# Reading a nanobody interface on a lincosamide nucleotidyltransferase, one mutation at a time

The residue that gives this site its character is a phenylalanine on a target helix. It sits in the middle of the contact area, with two acidic residues further along the same helix and a tryptophan on a nearby strand. A binder here has to cover greasy surface and answer negative charge at once.

The target is lincosamide nucleotidyltransferase from Weizmannia sp. CD-2023, and the sequence below may be only one domain of it. The binder is a nanobody. Structures and outcomes alike are computed, not measured: each verdict on binding is a prediction resting on a modelled interface.

Target sequence: MTKKEHTTITELFQVLDLLESLDMQFWLDGGWGVDVLYGQQTRLHRDIDIDFDANYTDQLLDLLQERGYQIETNWLPTRVELYSKELGYIDIHPFCLECGRHFQTSRLGWRLV

Starting nanobody: QVQLVESGGGSVQAGGSLRLSCAASGSIFSTSLTGWYRQAPGKQRELVAAIMSDGITEYADFVKGRFTISRDNAKNTVYLQMNSLKPEDTAVYYCKAITQRRSRGYSNYSYWGQGTQVTVSS

A model of the two together, with the target as the first chain:
Amino acid sequence: MTKKEHTTITELFQVLDLLESLDMQFWLDGGWGVDVLYGQQTRLHRDIDIDFDANYTDQLLDLLQERGYQIETNWLPTRVELYSKELGYIDIHPFCLECGRHFQTSRLGWRLV
Amino acid sequence: QVQLVESGGGSVQAGGSLRLSCAASGSIFSTSLTGWYRQAPGKQRELVAAIMSDGITEYADFVKGRFTISRDNAKNTVYLQMNSLKPEDTAVYYCKAITQRRSRGYSNYSYWGQGTQVTVSS
Repeated sequence: MTKKEHTTITELFQVLDLLESLDMQFWLDGGWGVDVLYGQQTRLHRDIDIDFDANYTDQLLDLLQERGYQIETNWLPTRVELYSKELGYIDIHPFCLECGRHFQTSRLGWRLV
Repeated sequence: QVQLVESGGGSVQAGGSLRLSCAASGSIFSTSLTGWYRQAPGKQRELVAAIMSDGITEYADFVKGRFTISRDNAKNTVYLQMNSLKPEDTAVYYCKAITQRRSRGYSNYSYWGQGTQVTVSS
């Protein structure tokens, strides 16, 4: 199976349109986040990195899987990596809006970071 | 606050050309990502072409070679030159701009125009 090596501006638009269908706060992070902030594509990006309202984790995963994404790596509550033949890789990172931080896994379970 | 206004739509015969404009008000346009979409009756809205403020462009396969997206940063305007139009290009065309707020980093701002009708008759 040949997977997409990069995500394009077109795929970025399609992914953002999909996420905007939820009434959910989210934002670009990673390489695309930097490039959109500065209005320059500085390199090819494999992944689209998304931070999102952790309260929507189940709804977001359902939406993505309905769109054809399959989970490749599940490290909840820290991150989930998914892949779609049409749209490529997405990394989603739960963010606790109430506390202003991300989650991470510890030996005692997940905890806020 | 960004406002996007599309113009340049109209009726044309197959094989003809139209130039759409998407004028933006606001200072964030120089750092934004802009796309043209279209929606035909009974169909889902689809991306046609996209441009980043540095001039990098991408196109949907169904318009490759016929449409050209461009921007004029001094006028805060993005254009879609549509040549060799076909009846299947008939749709309402929308522009969308995407940017991140520098001071927050927690949300993307996306802005849609109201749309302009393009009709291509055989």

Residues are counted sequentially along each chain, so the nanobody numbers are not a standard antibody scheme.

The phenylalanine is Phe13, and the acidic pair is Asp17 and Glu20. In the starting model, the nanobody's Leu33, Tyr37, Leu47, Ala50, Lys96 and Ile98 all rested against Phe13. CDR2 ran along the target's Thr8 to Thr10 stretch and the Gly39 to Gln41 loop, with Glu58 hydrogen-bonding at the first and Asp54 at the second. CDR3 reached the strand holding Phe26, Trp27 and Leu28. Each step below made one mutation in the parent, meaning the best design so far.

## 1. Asp54Leu

Asp54 sits in CDR2, and replacing it with leucine was predicted to be damaging, so the starting design stayed the parent. Asp54 had used its side chain to hydrogen-bond to the backbone of the target's Gln41, while its own backbone bonded to that of Gly39. Leu54 kept the backbone link and touched Gly39 and Gln40, but the side-chain bond was gone. The likely reason is polarity: leucine cannot hydrogen-bond to an exposed loop backbone.

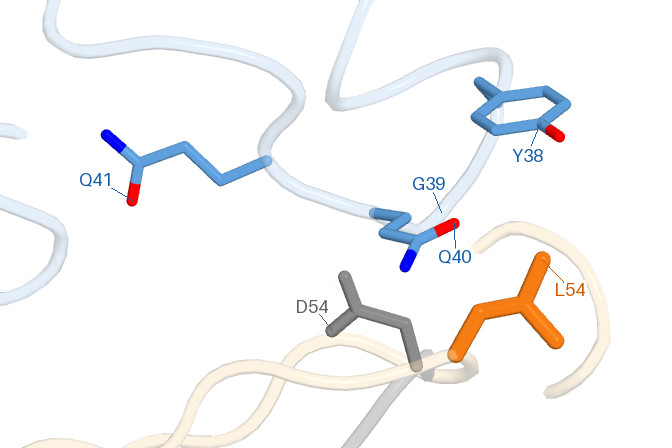
Close-up of Asp54Leu, with the old side chain in gray, the new one in orange and target residues Tyr38, Gly39, Gln40 and Gln41 in blue. Throughout, dashed lines are the polar contacts of just the one model drawn; the text goes by what most predictions agree on, which may be fewer bonds.

## 2. Lys96Asp

This CDR3 mutation swapped a positive side chain for a negative one. It was predicted to be strongly damaging, and the parent was kept. Lys96 had lain against Phe13 and formed salt bridges with both Asp17 and Glu20 of the target. With Asp96, the modelling no longer settled on a reliable arrangement of the two proteins, so there are no new contacts to interpret. Charge is the probable cause, since an aspartate would repel the acidic pair that the lysine had attracted.

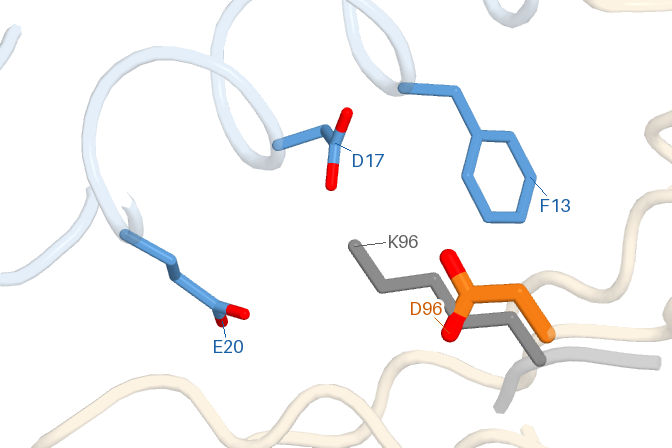
Close-up of Lys96Asp, with target residues Phe13, Asp17 and Glu20.

## 3. Arg102Ser

Shortening Arg102, in CDR3, to serine was predicted to be tolerated, with no real change either way. The parent was left as it was. Arg102 had only grazed the target's Leu37, and Ser102 made no lasting contact at all. The arginine apparently contributed little in this pose, so there was little to lose by trimming it.

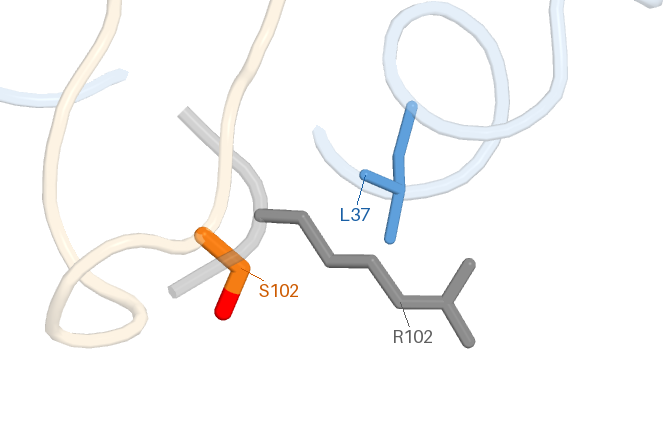
Close-up of Arg102Ser, with target residue Leu37.

## 4. Ser107Tyr

Here a small CDR3 side chain became a large aromatic one. The mutation was predicted to be tolerated, ranking level with the parent, which was not replaced. Ser107 had skimmed Phe26 and Trp27 on the target strand; Tyr107 merely skimmed Gln25 and Trp27. Next door, the side chain of Asn108 picked up a hydrogen bond to the backbone of Leu28. The extra bulk seems to have found no real surface to cover, which would explain the flat result.

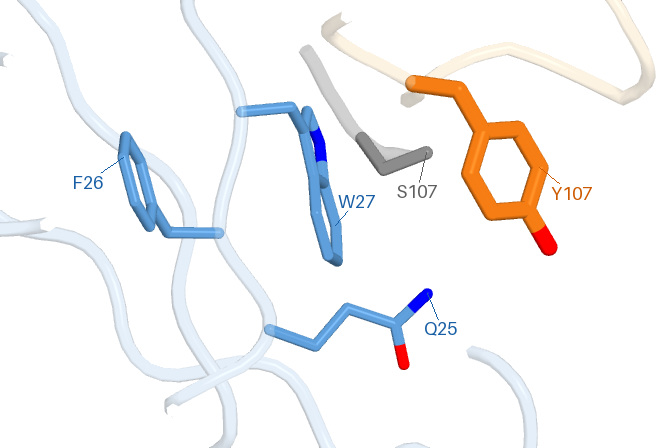
Close-up of Ser107Tyr, with target residues Gln25, Phe26 and Trp27.

## 5. Ser53Asp

Ser53 lies in CDR2, facing the target's Gly39 loop. Putting aspartate there was predicted to be tolerated, and the parent did not change. The serine side chain had hydrogen-bonded to the backbone of Gly39. Asp53 gave up that bond but still rested against the glycine, while Gln100 gained a side-chain hydrogen bond to the backbone of Gly33. These small exchanges may have offset one another, though the contacts alone cannot prove it.

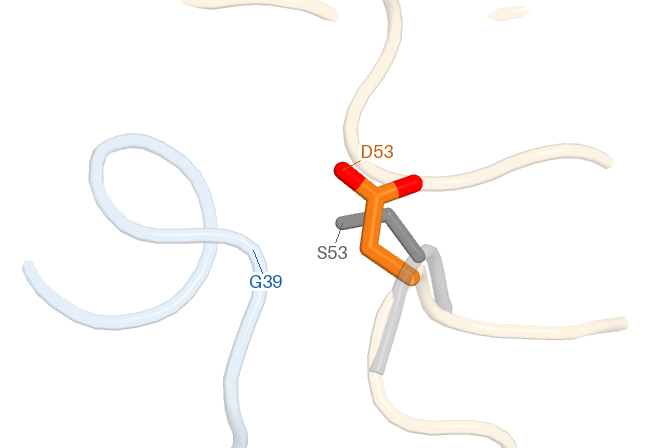
Close-up of Ser53Asp, with target residue Gly39.

## 6. Leu33Ile

Leucine to isoleucine at CDR1 position 33 looks like a minimal change, yet it was predicted to be damaging, and the parent stayed in place. Leu33 had touched Ile9 and Phe13 of the target. Ile33 kept Phe13, lost Ile9 and met Val36 instead. Nearby, Ser53 gained contact with Gly39 while Met52 lost it. One greasy contact was traded for another, so the contacts do not clearly explain the drop.

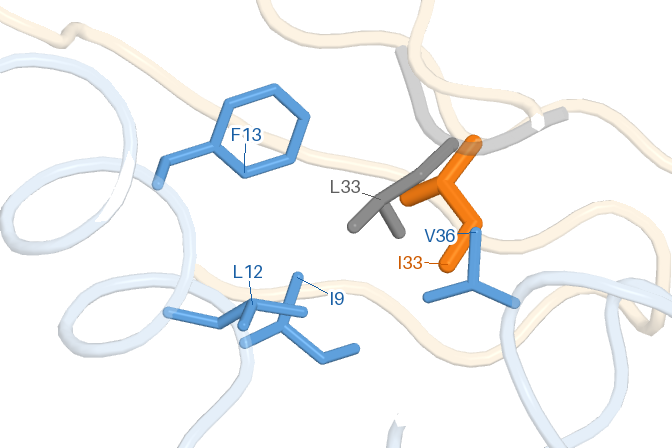
Close-up of Leu33Ile, with target residues Ile9, Leu12, Phe13 and Val36.

## 7. Tyr106Phe

Tyr106 is a CDR3 aromatic, and this mutation removed only its hydroxyl. It was predicted to be tolerated, with the parent unchanged. Tyr106 had leaned on the target's Trp27 and Phe95; Phe106 held on to Trp27 but not Phe95. No hydrogen bond from the tyrosine to the target had been modelled, so it makes sense that the ring mattered more than the hydroxyl.

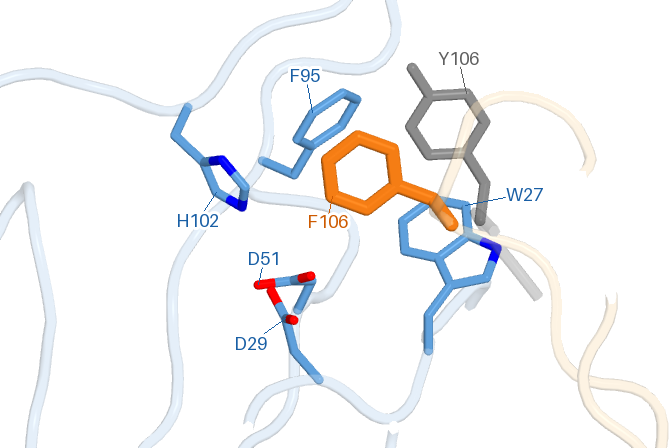
Close-up of Tyr106Phe, with target residues Trp27, Asp29, Asp51, Phe95 and His102.

## 8. Asn108Ile

Asn108 sits in CDR3 beside the target strand. Its replacement by isoleucine was predicted to be tolerated, and the parent remained the same. The asparagine had paired backbone to backbone with Phe26 and rested on Trp27. Ile108 lost both interactions but settled against Phe26 and Leu28, and Gln100 gained a side-chain hydrogen bond to the backbone of Gly33. New hydrophobic contact plausibly paid for the lost backbone pairing.

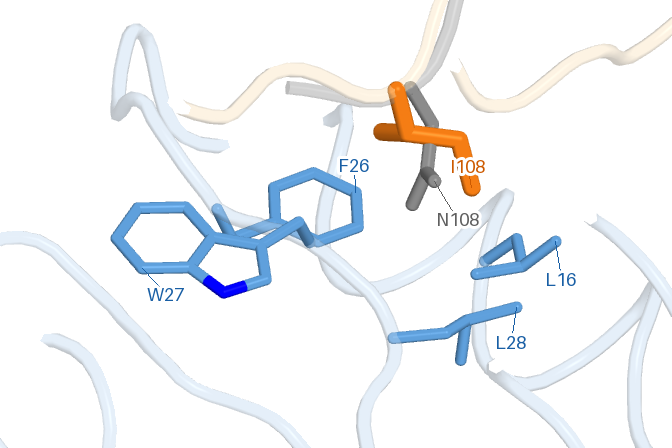
Close-up of Asn108Ile, with target residues Leu16, Phe26, Trp27 and Leu28.

## 9. Gly35Ala

Adding a single methyl group at CDR1 position 35 was predicted to be advantageous, so Gly35Ala became the new parent. Gly35 had just met the edge of Phe13, whereas Ala35 made full contact with it. Other contacts moved too: Glu58 now touched Thr10, Ile98 let go of Leu16, and Tyr106 exchanged Trp27 and Phe95 for Leu16 and Glu20. The simplest inference is that the methyl gave Phe13 a little more nonpolar surface to rest on.

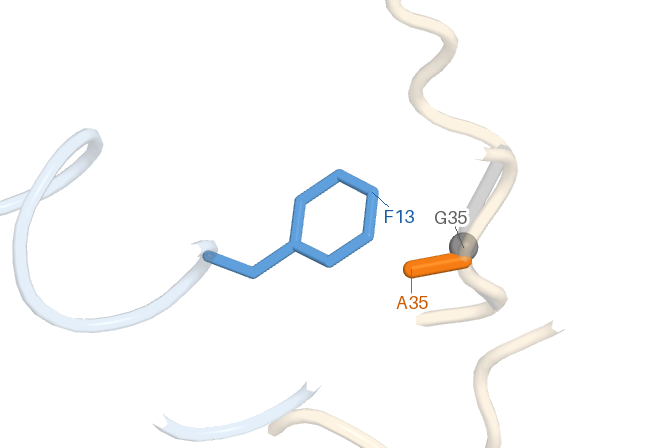
Close-up of Gly35Ala, with target residue Phe13.

## 10. Asn108Tyr

Position 108 was revisited in the Gly35Ala background, this time with tyrosine. The mutation was predicted to be advantageous, and the Gly35Ala/Asn108Tyr design took over as the parent. Asn108 had no lasting target contact in the Gly35Ala model. Tyr108 covered Leu16, Phe26 and Trp27 and both touched and hydrogen-bonded to Glu20. Around it, Thr31 met Tyr38 and Ser53 paired with Gly39 through the backbone, while Ser32 lost its contacts with Val36 and Leu33 left Ile9. A side chain that is both aromatic and able to hydrogen-bond suits a patch where greasy residues border an acid.

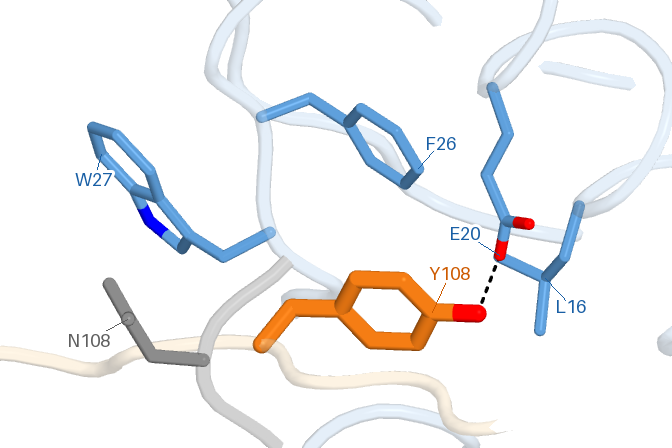
Close-up of Asn108Tyr, with the old binder laid onto the new pose and target residues Leu16, Glu20, Phe26 and Trp27.

## 11. Ala35Gly

This step undid the earlier change at position 35, now with Tyr108 present. It was predicted to be tolerated, and the parent kept its alanine. Gly35 fell back to a faint contact with Phe13. Tyr37 gained contact with that same phenylalanine, and Leu33 exchanged Val36 for Ile9. Neighbouring side chains may have made up for the missing methyl, so the benefit of Ala35 appears to depend on its surroundings.

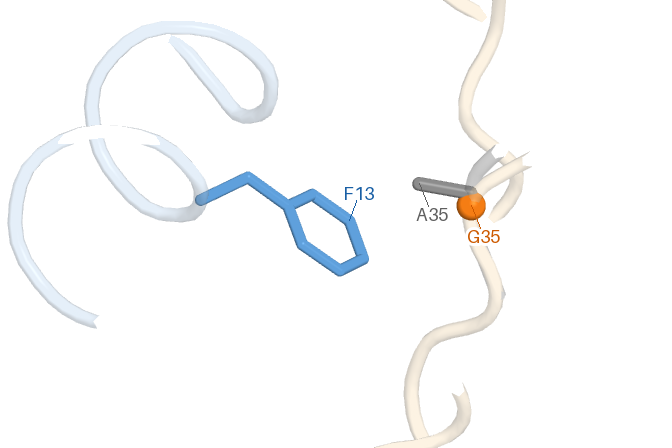
Close-up of Ala35Gly, with target residue Phe13.

## 12. Ser110Gly

Ser110 stands near the end of CDR3, and cutting it back to glycine was predicted to be damaging. The parent carried on unchanged. The serine had hydrogen-bonded to Glu20, and Gly110, with no side chain to offer, only brushed that residue. Thr31 also lost Tyr38, and Tyr106 lost Leu37. The missing hydroxyl is the likeliest cause, even though Lys96 and Tyr108 also engaged Glu20 in the parent.

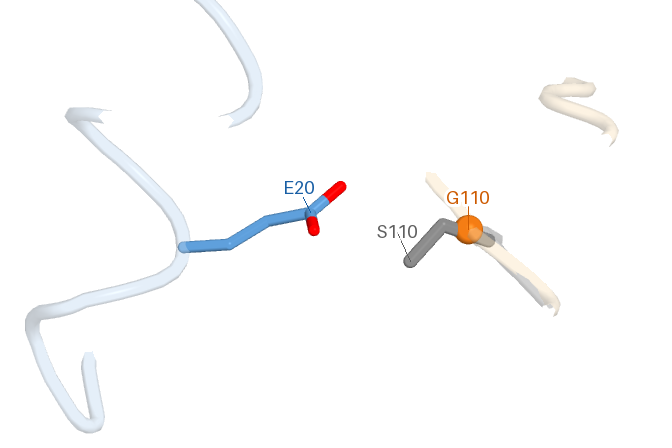
Close-up of Ser110Gly, with target residue Glu20.

## 13. Ser103Asn

Ser103 is a CDR3 residue, and asparagine in its place was predicted to be tolerated, leaving the parent as before. Neither side chain made a lasting contact with the target. A polar-for-polar swap away from the interface would be expected to matter little.

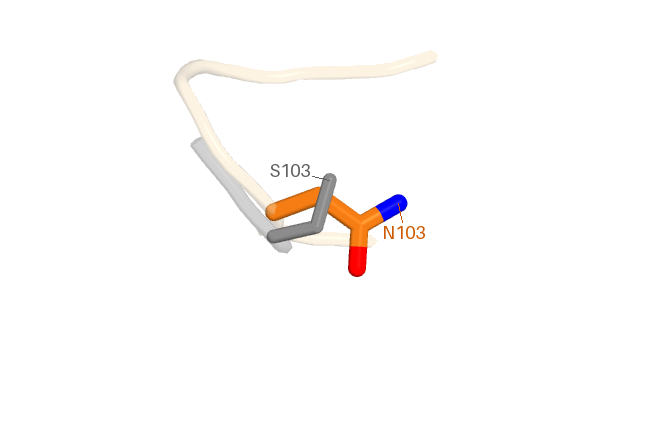
Close-up of Ser103Asn, where no target residue is close enough to be drawn.

## 14. Tyr59His

Tyr59 is at the edge of CDR2. Changing it to histidine was predicted to be tolerated, and the parent held its place. The tyrosine had made only a passing contact with Thr10, and His59 made none that lasted. Elsewhere, Ala50 gained Ile9 and Tyr106 gained Gly33. With so little resting on Tyr59 to begin with, a neutral result is unsurprising.

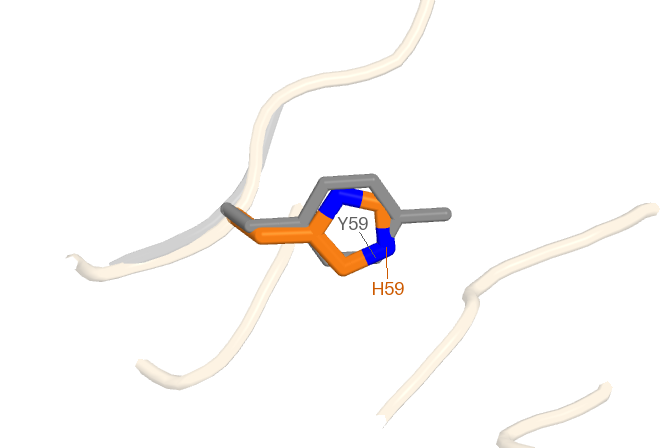
Close-up of Tyr59His, where no target residue is close enough to be drawn.

## 15. Ile98Lys

Ile98, in CDR3, became a lysine close to the acidic pair. The mutation was predicted to be damaging, and the parent was retained. Ile98 had rested on Phe13. Lys98 kept that contact, added Leu16 and formed salt bridges with Asp17 and Glu20. Meanwhile Thr31 lost Tyr38, and Ser53 lost its backbone pairing with Gly39. On paper the lysine gained contacts, so the count does not explain the result. Perhaps a second positive charge beside Lys96 added little and cost a nonpolar side chain.

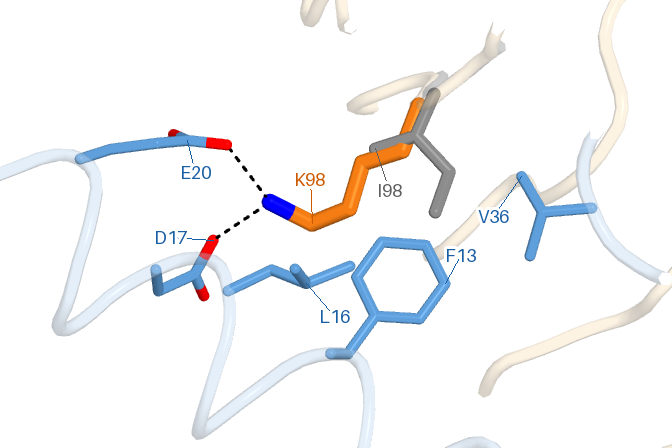
Close-up of Ile98Lys, with target residues Phe13, Leu16, Asp17, Glu20 and Val36.

## 16. Tyr106Phe

The hydroxyl at position 106 was removed again, this time with Ala35 and Tyr108 in place. It was once more predicted to be tolerated, and the parent stayed. Both Tyr106 and Phe106 lay against Trp27 and Leu37. As in the earlier background, the ring seems to be what counts.

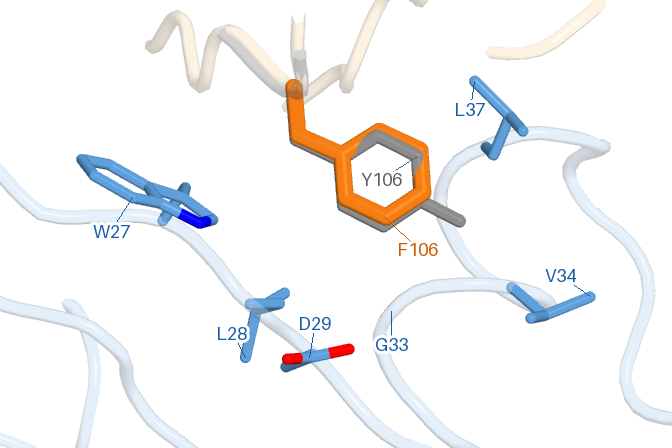
Close-up of Tyr106Phe, with target residues Trp27, Leu28, Asp29, Gly33, Val34 and Leu37.

## The best design, and what this target wants

The best design overall was the starting nanobody with Gly35Ala/Asn108Tyr, predicted to be far better than the start.

Final nanobody: QVQLVESGGGSVQAGGSLRLSCAASGSIFSTSLTAWYRQAPGKQRELVAAIMSDGITEYADFVKGRFTISRDNAKNTVYLQMNSLKPEDTAVYYCKAITQRRSRGYSYYSYWGQGTQVTVSS

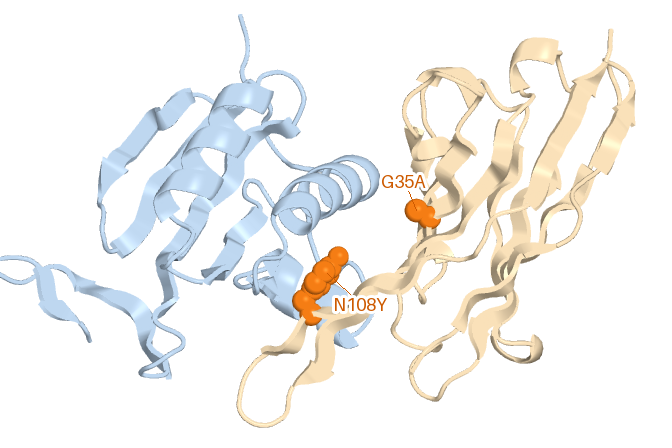
The whole final complex, with the target in pale blue, the binder in pale orange and the side chains that differ from the start as orange spheres.

For Phe13, the predictions favor nonpolar side chains. Leucine at 33 was preferred to isoleucine, and isoleucine at 98 to lysine. Alanine at 35 helped when Asn108 was present, but returning to glycine cost nothing noticeable once Tyr108 was there, so treat it as useful rather than essential.

For Asp17 and Glu20, keep a positive charge at 96 and avoid a negative one; that reversal was the most harmful change tried. More charge is not automatically better, as Ile98Lys showed. Keep the serine at 110, whose hydroxyl reaches Glu20.

Along the strand, position 108 is the place for tyrosine, which can cover Phe26 and Trp27 while bonding to Glu20. Isoleucine there was merely tolerated, though it was tried before Ala35 was in place. Position 106 needs an aromatic ring, as far as these tests go, but not a hydroxyl.

At the Gly39 to Gln41 loop, keep Asp54 for its side-chain bond to the backbone, and avoid leucine there. Position 53 is more forgiving. Glu58 and Gln100 also make hydrogen bonds in the final model, but neither was mutated, so their importance is inferred from contacts alone. Positions 59, 102, 103 and 107 accepted the single change tried at each, which makes them reasonable places to vary when other properties need adjusting.